# Designing a minibinder against an archaeal tRNA methyltransferase

The target is tRNA (cytidine(56)-2'-O)-methyltransferase from Methanococcus maripaludis. The site combines a helical surface with strands and loops near the target's C-terminus. All structures and binding effects described here are computed, not measured.

Target sequence: MTIEILRLGHRGERDKRISTHVALTSRALGAKKIIFTEEDKHVKESVERIVDSWGGDFKFEVVKSWRTYTKRFKDNGIVVHLTMYGENINKIMTEIREDISKTNKNLLLIIGAEKVPREAYDLADYNLSVGNQPHSEVAALAIFLDRLTEGKTLYSEYNDAKIKVTPSKSEKCVFVEKD

Starting binder, 94 residues: GEDDALEDLTEDELREIARRLLRHLAPLFDLDIEEVDALDDISMTVNPDNSGTITFRDSDGDTDSVKVLAGPGLTISRSADGKPRVRLRGLPNN

Computed backbone of the complex, before any changes:
């Protein structure tokens, strides 16, 4: 089972930091790729630098039509849409995990800016909220991925990492790996 | 690289090795590359255990630091008179 993240509504200069944080959080919490509907060079380069130094095969992709991509994905995948207007994560996460376990399907997670088209609701198999209070898009993404994977990705390691954090009680410490 | 290529570094050369390392560590400090390139106060010291400590001053004027352990991709030592010798092999220059 693979996890893909589709972020809708990237708005140029205003969104480059948030889109980068979404991408890095997605990678850290077990997603295979991040998909945008337009290319931001700064976001792309930031993702590529992280993958090069910190390892893994996480991908940055751009699609011309998110609707076409999502419809094709839905043929053999499960589509989840994160929206504060959706059903509560505490009520439906077990159903989502059971659906994945029974079908072995891949998952597409749709997140985005507040003007997400009605079609995202219609295409999704699940429309899910991470609570109904206003909060961060990145926080919603992180909570969903951690609940989906049951915390297992927080121990993830990448064999090809060139640099790794050395956990410490008292200092910030990293280790520079072999080529 | 042959270990005879490990020569005493100038302060400027050591600073640039520290900046190269910090560029790869930038996400840990919520910095982008442009922000790392704009930092004025970057230094690196070689510790007695042959690790290095990168120290820099952030935009708020506070000092931050990170200890860098030498794996195969990083050679760190001191000469007999205490001068730093550092070679970074395992990370790209960009």
């Amino acid at each position: 089972m693979t996890i893909e993240i589709l972020r809708l509504g990237h708005r140029g200069e205003r969104d480059k930091r948030i889109s980068t944080h979404v991408a890095l959080t997605s990678r850290a919490l077990g997603a295979k790729k991040i998909i945008f509907t337009e290319e931001d060079k700064h976001v792309k380069e930031s993702v590529e630098r992280i993958v090069d130094s910190w390892g893994g095969d996480f991908k940055f992709e751009v699609v011309k039509s998110w609707r076409t991509y999502t419809k094709r994905f839905k043929d053999n995948g499960i589509v989840v849409h994160l929206t504060m207007y959706g059903e509560n994560i505490n009520k439906i996460m077990t159903e989502i995990r059971e659906d994945i376990s029974k079908t072995n399907k891949n998952l597409l997670l749709i997140i985005g800016a507040e003007k997400v088209p009605r079609e995202a609701y219609d295409l999704a198999d699940y429309n899910l909220s991470v609570g109904n209070q206003p909060h961060s898009e990145v926080a919603a993404l992180a909570i969903f991925l951690d609940r989906l994977t049951e915390g297992k990705t927080l121990y993830s390691e990448y064999n090809d990492a060139k640099i790794k954090v050395t956990p410490s009680k008292s200092e910030k410490c990293v280790f520079v790996e072999k080529d | 690289g042959e270990d005879d290529a490990l020569e005493d570094l100038t302060e400027d050369e050591l600073r640039e090795i520290a900046r190269r390392l910090l560029r790869h560590l930038a996400p840990l400090f919520d910095l982008d590359i442009e922000e790392v390139d704009a930092l004025d106060d970057i230094s690196m010291t070689v510790n007695p255990d042959n690790s290095g400590t990168i120290t820099f001053r952030d935009s708020d004027g506070d000092t931050d630091s990170v200890k860098v352990l030498a794996g195969p991709g990083l050679t760190i030592s001191r000469s007999a008179d205490g001068k730093p010798r550092v070679r970074l092999r395992g990370l790209p220059n960009n």

At the start, the binder's first helix lies against target I50, S53 and W54, while its third strand forms backbone hydrogen bonds with target K172 and V174. Each step mutates the running best, initially this starting binder.

## Step 1: I42L and P92S

Binder I42, in strand 1, has no stable target contact, and loop residue P92 grazes target D52 and K162. True or false: I42L with P92S would boost predicted affinity.

False; it stays about level, and the pair is dropped. S92 only brushes target D52. Elsewhere, new contacts, including a salt bridge to target K16, may offset lost packing along helix 1.

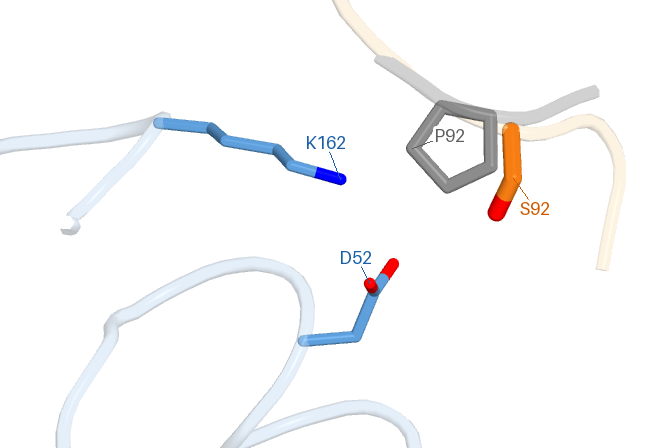
P92S near target D52 and K162, with the old side chain gray, the new one orange and target residues blue. Dashes in these pictures mark polar contacts in a single prediction; the text follows the consensus of the predictions, so the two can differ.

## Step 2: H24Q, D30Y, I33V and V68M

Binder H24 hydrogen-bonds to target S53 and W54, and loop residue D30 to target H21. I33 in helix 2 rests on target R49, and V68 in strand 3 on target V174. If these four mutations were the only differences from the running best, would binding remain the same?

No, it is predicted to decrease, and none is kept. The binder cannot be placed reliably, so the cause is uncertain, though disturbing several contacts at once could be responsible.

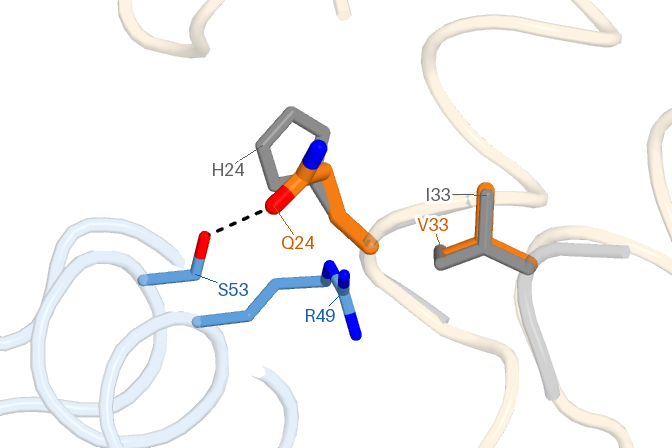
H24Q and I33V with target R49 and S53.

## Step 3: L6P, L21I, R85K and N93D

Binder L21, in helix 1, lightly touches target V176. Loop residues L6 and N93, and R85 in strand 5, make no lasting contact. Should this set be avoided?

No, it slightly boosts predicted binding and becomes the running best. I21 grazes target I163. Binder H24 and P72 gain packing on target S53 and F175, and binder G73 gains a backbone bond to target V176, while some other contacts lapse. A subtle repositioning may explain the gain, which belongs to the whole set.

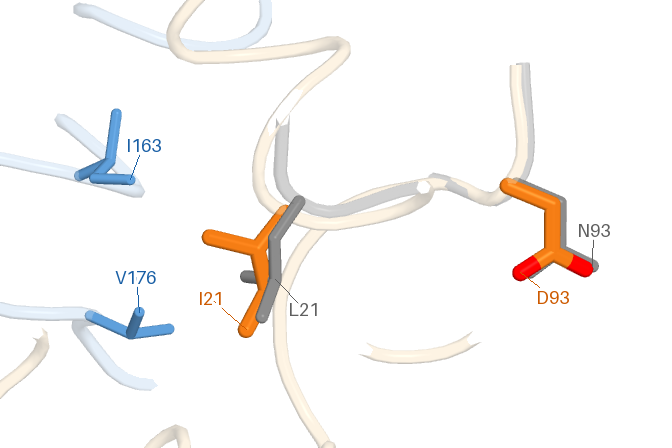
L21I and N93D, with target I163 and V176.

## Step 4: L28I, F29E, P72M and L91V

In helix 1, binder L28 lies against target W54, and F29 against target K172. In the loops, P72 meets target F175 and K178, and L91 meets target K162, I163 and V176. True or false: these mutations would boost affinity.

False; predicted affinity falls steeply, and the set is discarded. No dependable model of the complex emerges. All four original side chains provide nonpolar packing, so changing their shape or charge plausibly spoils the fit.

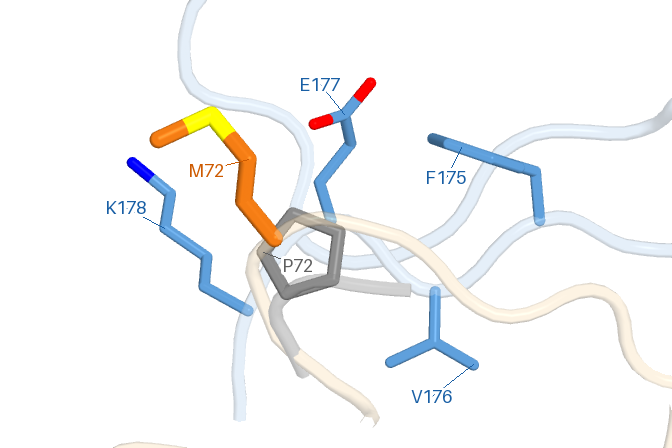
P72M beside target F175, V176, E177 and K178.

## Step 5: D30E and K67R

Binder D30 now forms a salt bridge with target R17. K67, in strand 3, forms one with target E171 and pairs with the target's backbone. With only D30E and K67R changed, would binding remain the same?

Yes, it is predicted to stay about the same, so the running best stands. Both salt bridges and the backbone pairing survive, and R67 adds packing on target E171. Keeping each charge appears sufficient here.

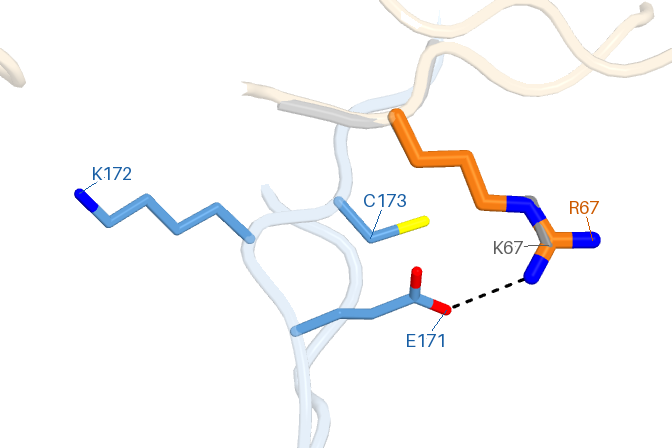
K67R with target E171, K172 and C173.

## Step 6: L9A

Binder L9 sits in an early loop without a persistent target contact. Should L9A be avoided?

Not necessarily; it is neutral in the prediction, though not carried forward. A9 also makes no stable contact. Despite small shifts elsewhere, the interface seems not to need a large side chain here.

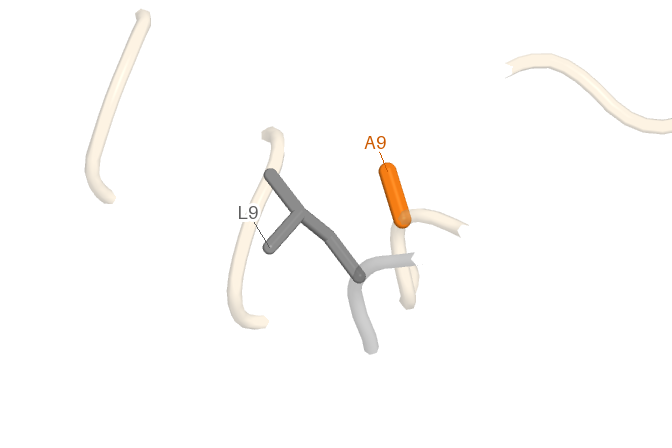
L9A, with no target residue close enough to draw.

## Step 7: L28I, V68W and P92F

Binder L28 rests on target W54, V68 sits against target V174, and P92 skims target K162. True or false: this trio would raise affinity for the target.

False; computed affinity drops sharply, and the trio is left behind. The bound arrangement is too uncertain to read. Tryptophan may crowd the paired strands, or beta-branched isoleucine may suit the helix poorly, but neither is tested alone.

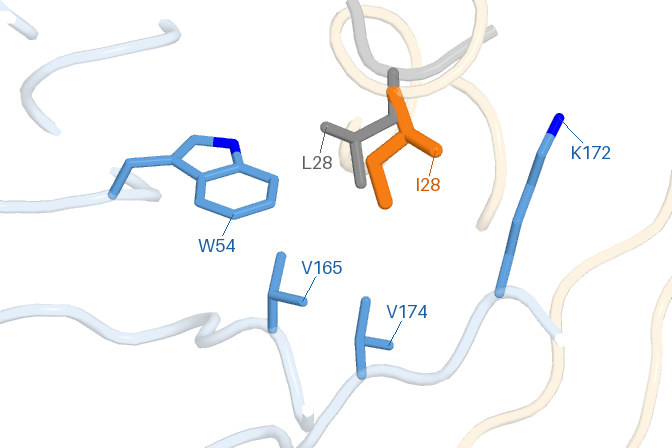
L28I among target W54, V165, K172 and V174.

## Step 8: P27W, I33W, R89Y and G90K

Binder P27, in helix 1, contacts target I50, and I33 contacts target R49. Loop residues R89 and G90 brush the target's C-terminal end. If only these mutations were made, would binding hold steady?

No, it is expected to weaken, and the running best stays. W27 spreads across target T20, H21, L24 and I50, W33 still meets target R49, and K90 forms a salt bridge with target D179. Y89 has no stable contact, and binder L91 leaves target I163. The added contacts do not explain the decline.

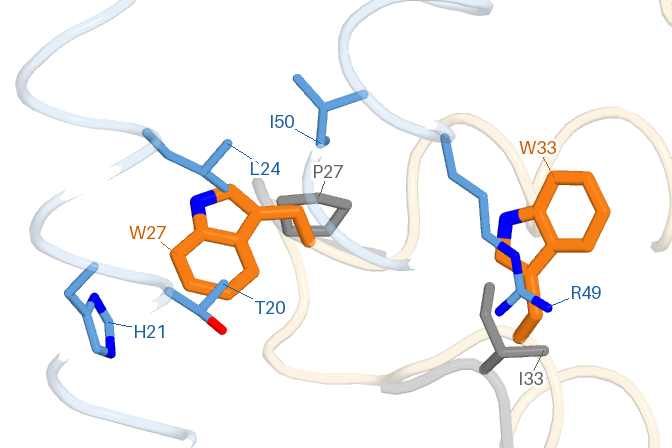
P27W and I33W with target T20, H21, L24, R49 and I50.

## Step 9: V66I, V68I and L69K

In strand 3, binder V66 touches target K172 and V174, and V68 also touches target V174. Just beyond, L69 lies on target T166 and C173. Should these mutations be avoided?

Yes, together they lower predicted binding and are not kept. The new residues retain the same partners, but binder F29 loses target K172 and binder L91 loses target I163. Extra bulk along the strand, or a charge replacing leucine, may disturb the surrounding fit.

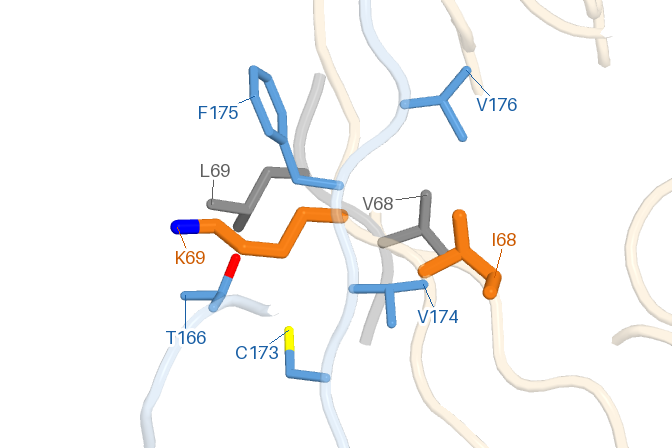
L69K and V68I with target T166, C173, V174, F175 and V176.

## Step 10: P6S, K67R and P84A

Binder P6, in a loop, and P84, in strand 5, lack stable target contacts, while K67 pairs with target E171. True or false: these mutations would boost affinity.

False; modelled affinity stays roughly level, and nothing is carried forward. R67 again preserves the salt bridge and backbone bonds, suggesting that either positive side chain serves.

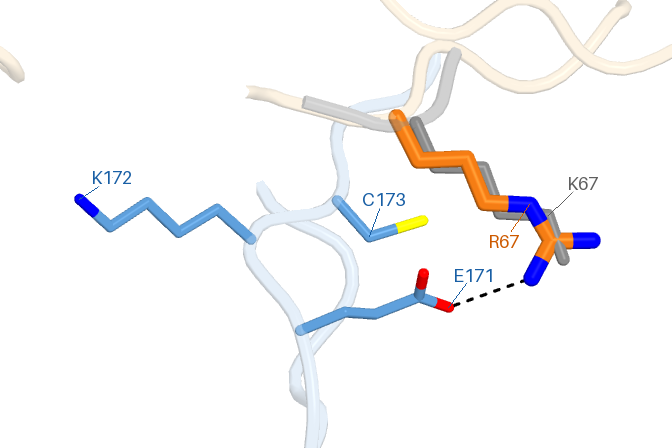
K67R alongside target E171, K172 and C173.

## Step 11: P27W, V66I, K67N and R89Y

Binder P27 touches target I50, V66 touches target K172 and V174, K67 bridges to target E171, and R89 grazes target D179. Were these the only differences from the running best, would binding be unchanged?

No, it is predicted to decrease, so the set is dropped. W27 again reaches more of the target, I66 keeps its partners, and Y89 rests on target D179. N67 retains the backbone pairing but trades the salt bridge for a hydrogen bond. The lost charge may matter, although each of the other mutations also appears in an earlier unfavorable set.

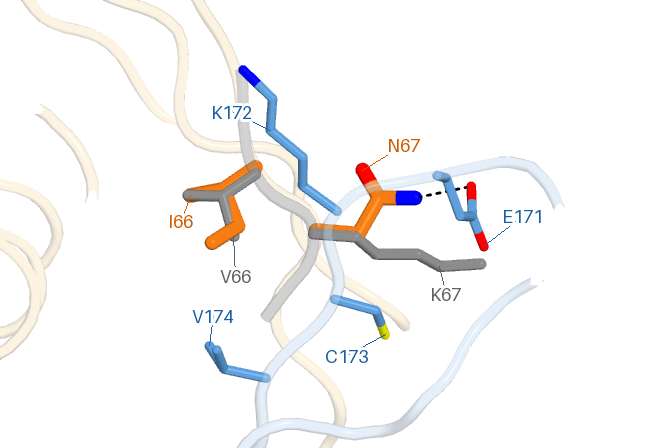
K67N and V66I with target E171, K172, C173 and V174.

## Step 12: R23T, V68I, A70W and L88W

Binder R23, in helix 1, sits near the like charge of target R49, and V68 contacts target V174. Loop residue A70 just reaches target F175, and L88 in strand 5 just reaches target V176. Should this combination be avoided?

Yes, predicted binding drops greatly, and it is discarded. With no trustworthy placement, new contacts are unknown. Crowding by two tryptophans might outweigh any relief of charge repulsion.

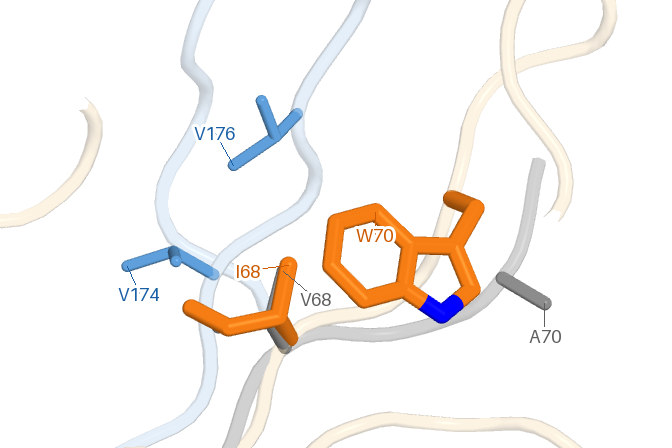
V68I and A70W with target V174 and V176.

## Step 13: D60K and P92S

Binder loop residue D60 has no lasting target contact, and P92 only skims target K162. True or false: D60K with P92S would boost affinity.

True, predicted affinity goes up, and both join the running best. S92 hydrogen-bonds to target D179, which also gains backbone bonds with binder R89 and L91. K60 makes no stable contact. Securing the target's tail may help, but P92S gave neither these bonds nor a gain in step 1, so it cannot take sole credit.

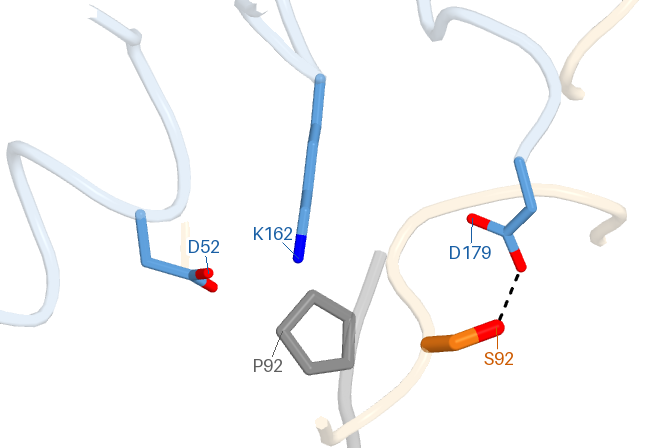
P92S with target D52, K162 and D179.

## Step 14: S65G, V68L, R89Q and G90H

In strand 3, binder S65 brushes target K172 and V68 rests on target V174. Binder R89 bonds to the backbone of target D179 while lying near positive target K178, and G90 grazes the same tail. With just these mutations, would binding remain the same?

No, a large decrease is predicted, and none is retained. The complex is too uncertain to show why. Glycine might loosen the strand, while leucine or histidine might not fit the available space.

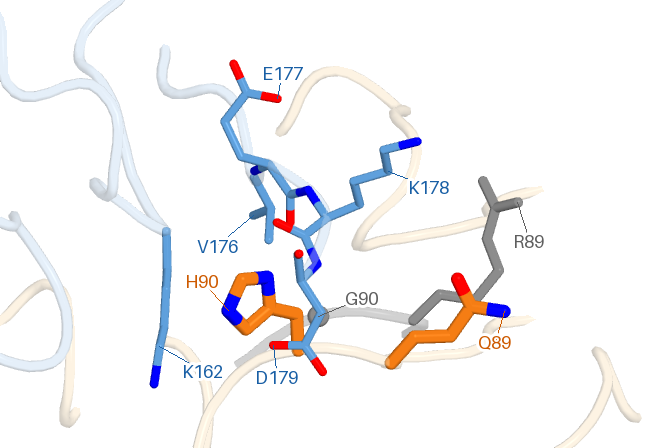
G90H and R89Q with target K162, V176, E177, K178 and D179.

## Step 15: I42L, G52A and T75L

Binder I42, G52 and T75 lie in strands 1, 2 and 4, all without stable target contacts. Should these mutations be avoided?

No, they boost predicted binding and enter the running best. The replacements also stay off the interface, and the only contact gained is binder R89 packing against target K178. That explains little; better packing within the binder is one possibility.

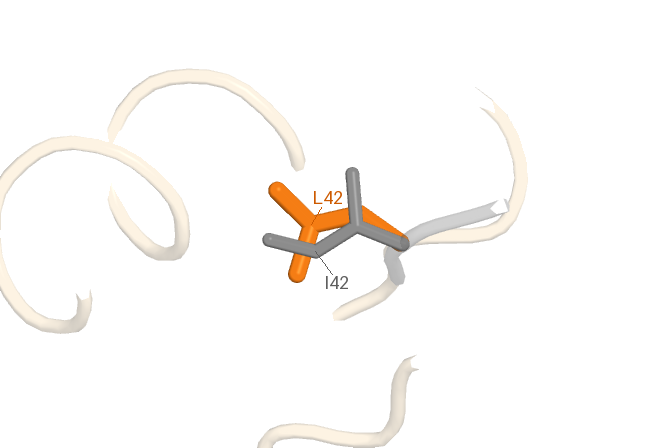
I42L, with no target residue near enough to show.

## Step 16: F29E and S92N

Binder F29 lies against target K172, and S92 hydrogen-bonds to target D179. True or false: F29E with S92N would increase affinity.

False; computed affinity goes down, and the pair is dropped. E29 forms a salt bridge with target K172 and N92 keeps the bonds to target D179, but binder D30 loses its bridge to target R17. A charge pair may be a poor substitute for aromatic packing. That fits step 4, although neither step isolates F29E.

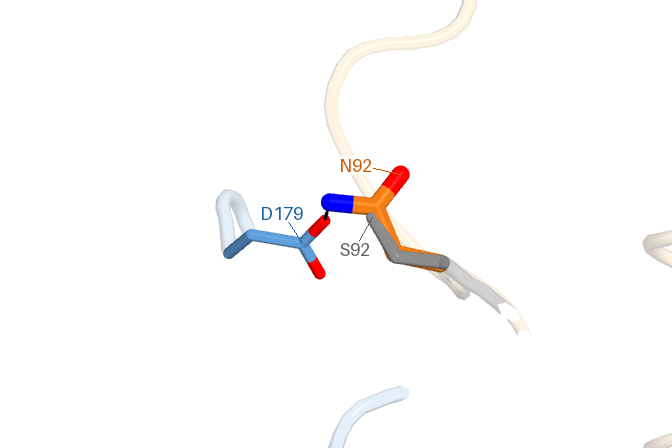
S92N beside target D179.

## Step 17: D8V

Binder D8 occupies an early loop and has no persistent target contact. If D8V were the only difference from the running best, would binding remain the same?

No, it is predicted to increase slightly, and D8V is kept. V8 makes no stable contact either, so the interface offers no explanation.

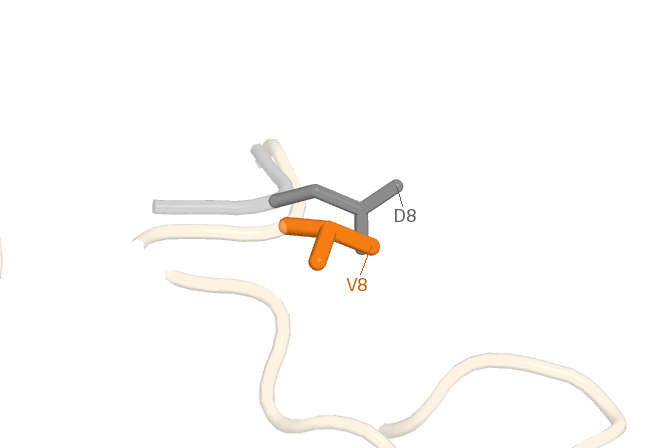
D8V, with no target residue within drawing range.

## The resulting design and what the target wants

The overall best carries L6P, D8V, L21I, I42L, G52A, D60K, T75L, R85K, P92S and N93D. It is predicted to bind far better than the start, with moderate confidence in its modelled interface.

Final binder: GEDDAPEVLTEDELREIARRILRHLAPLFDLDIEEVDALDDLSMTVNPDNSATITFRDSKGDTDSVKVLAGPGLLISRSADGKPKVRLRGLSDN

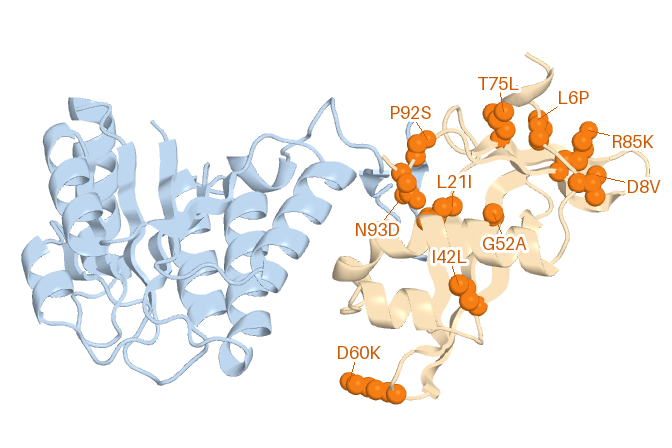
The final complex, with the target pale blue, the binder pale orange and side chains that differ from the start as orange spheres.

The predictions favor a binder strand paired with the backbone of target K172 and V174, with compact valines at binder positions 66 and 68, leucine at 69, and lysine or arginine at 67 facing target E171. Beside it, they favor retaining the binder's helical contacts: H24 bonding to target S53, nonpolar L25 and L28 on target W54, P27 on target I50, aromatic F29 on target K172, and I33 on target R49. Acidic binder residues D30 and D64 complement target R17 and K172.

Toward the target's tail, the favored design places binder P72 on target F175, the G73 backbone and nonpolar L91 against target V176, and the R89 backbone and small, polar S92 against target D179. Mutations away from the interface can also improve predicted binding.

The predictions disfavor sets that enlarge binder V68, put tryptophan at the interface, replace L28 with isoleucine, make position 29 acidic or remove the charge at 67. Each of these cautions comes from combined mutations, so the individual effects remain uncertain.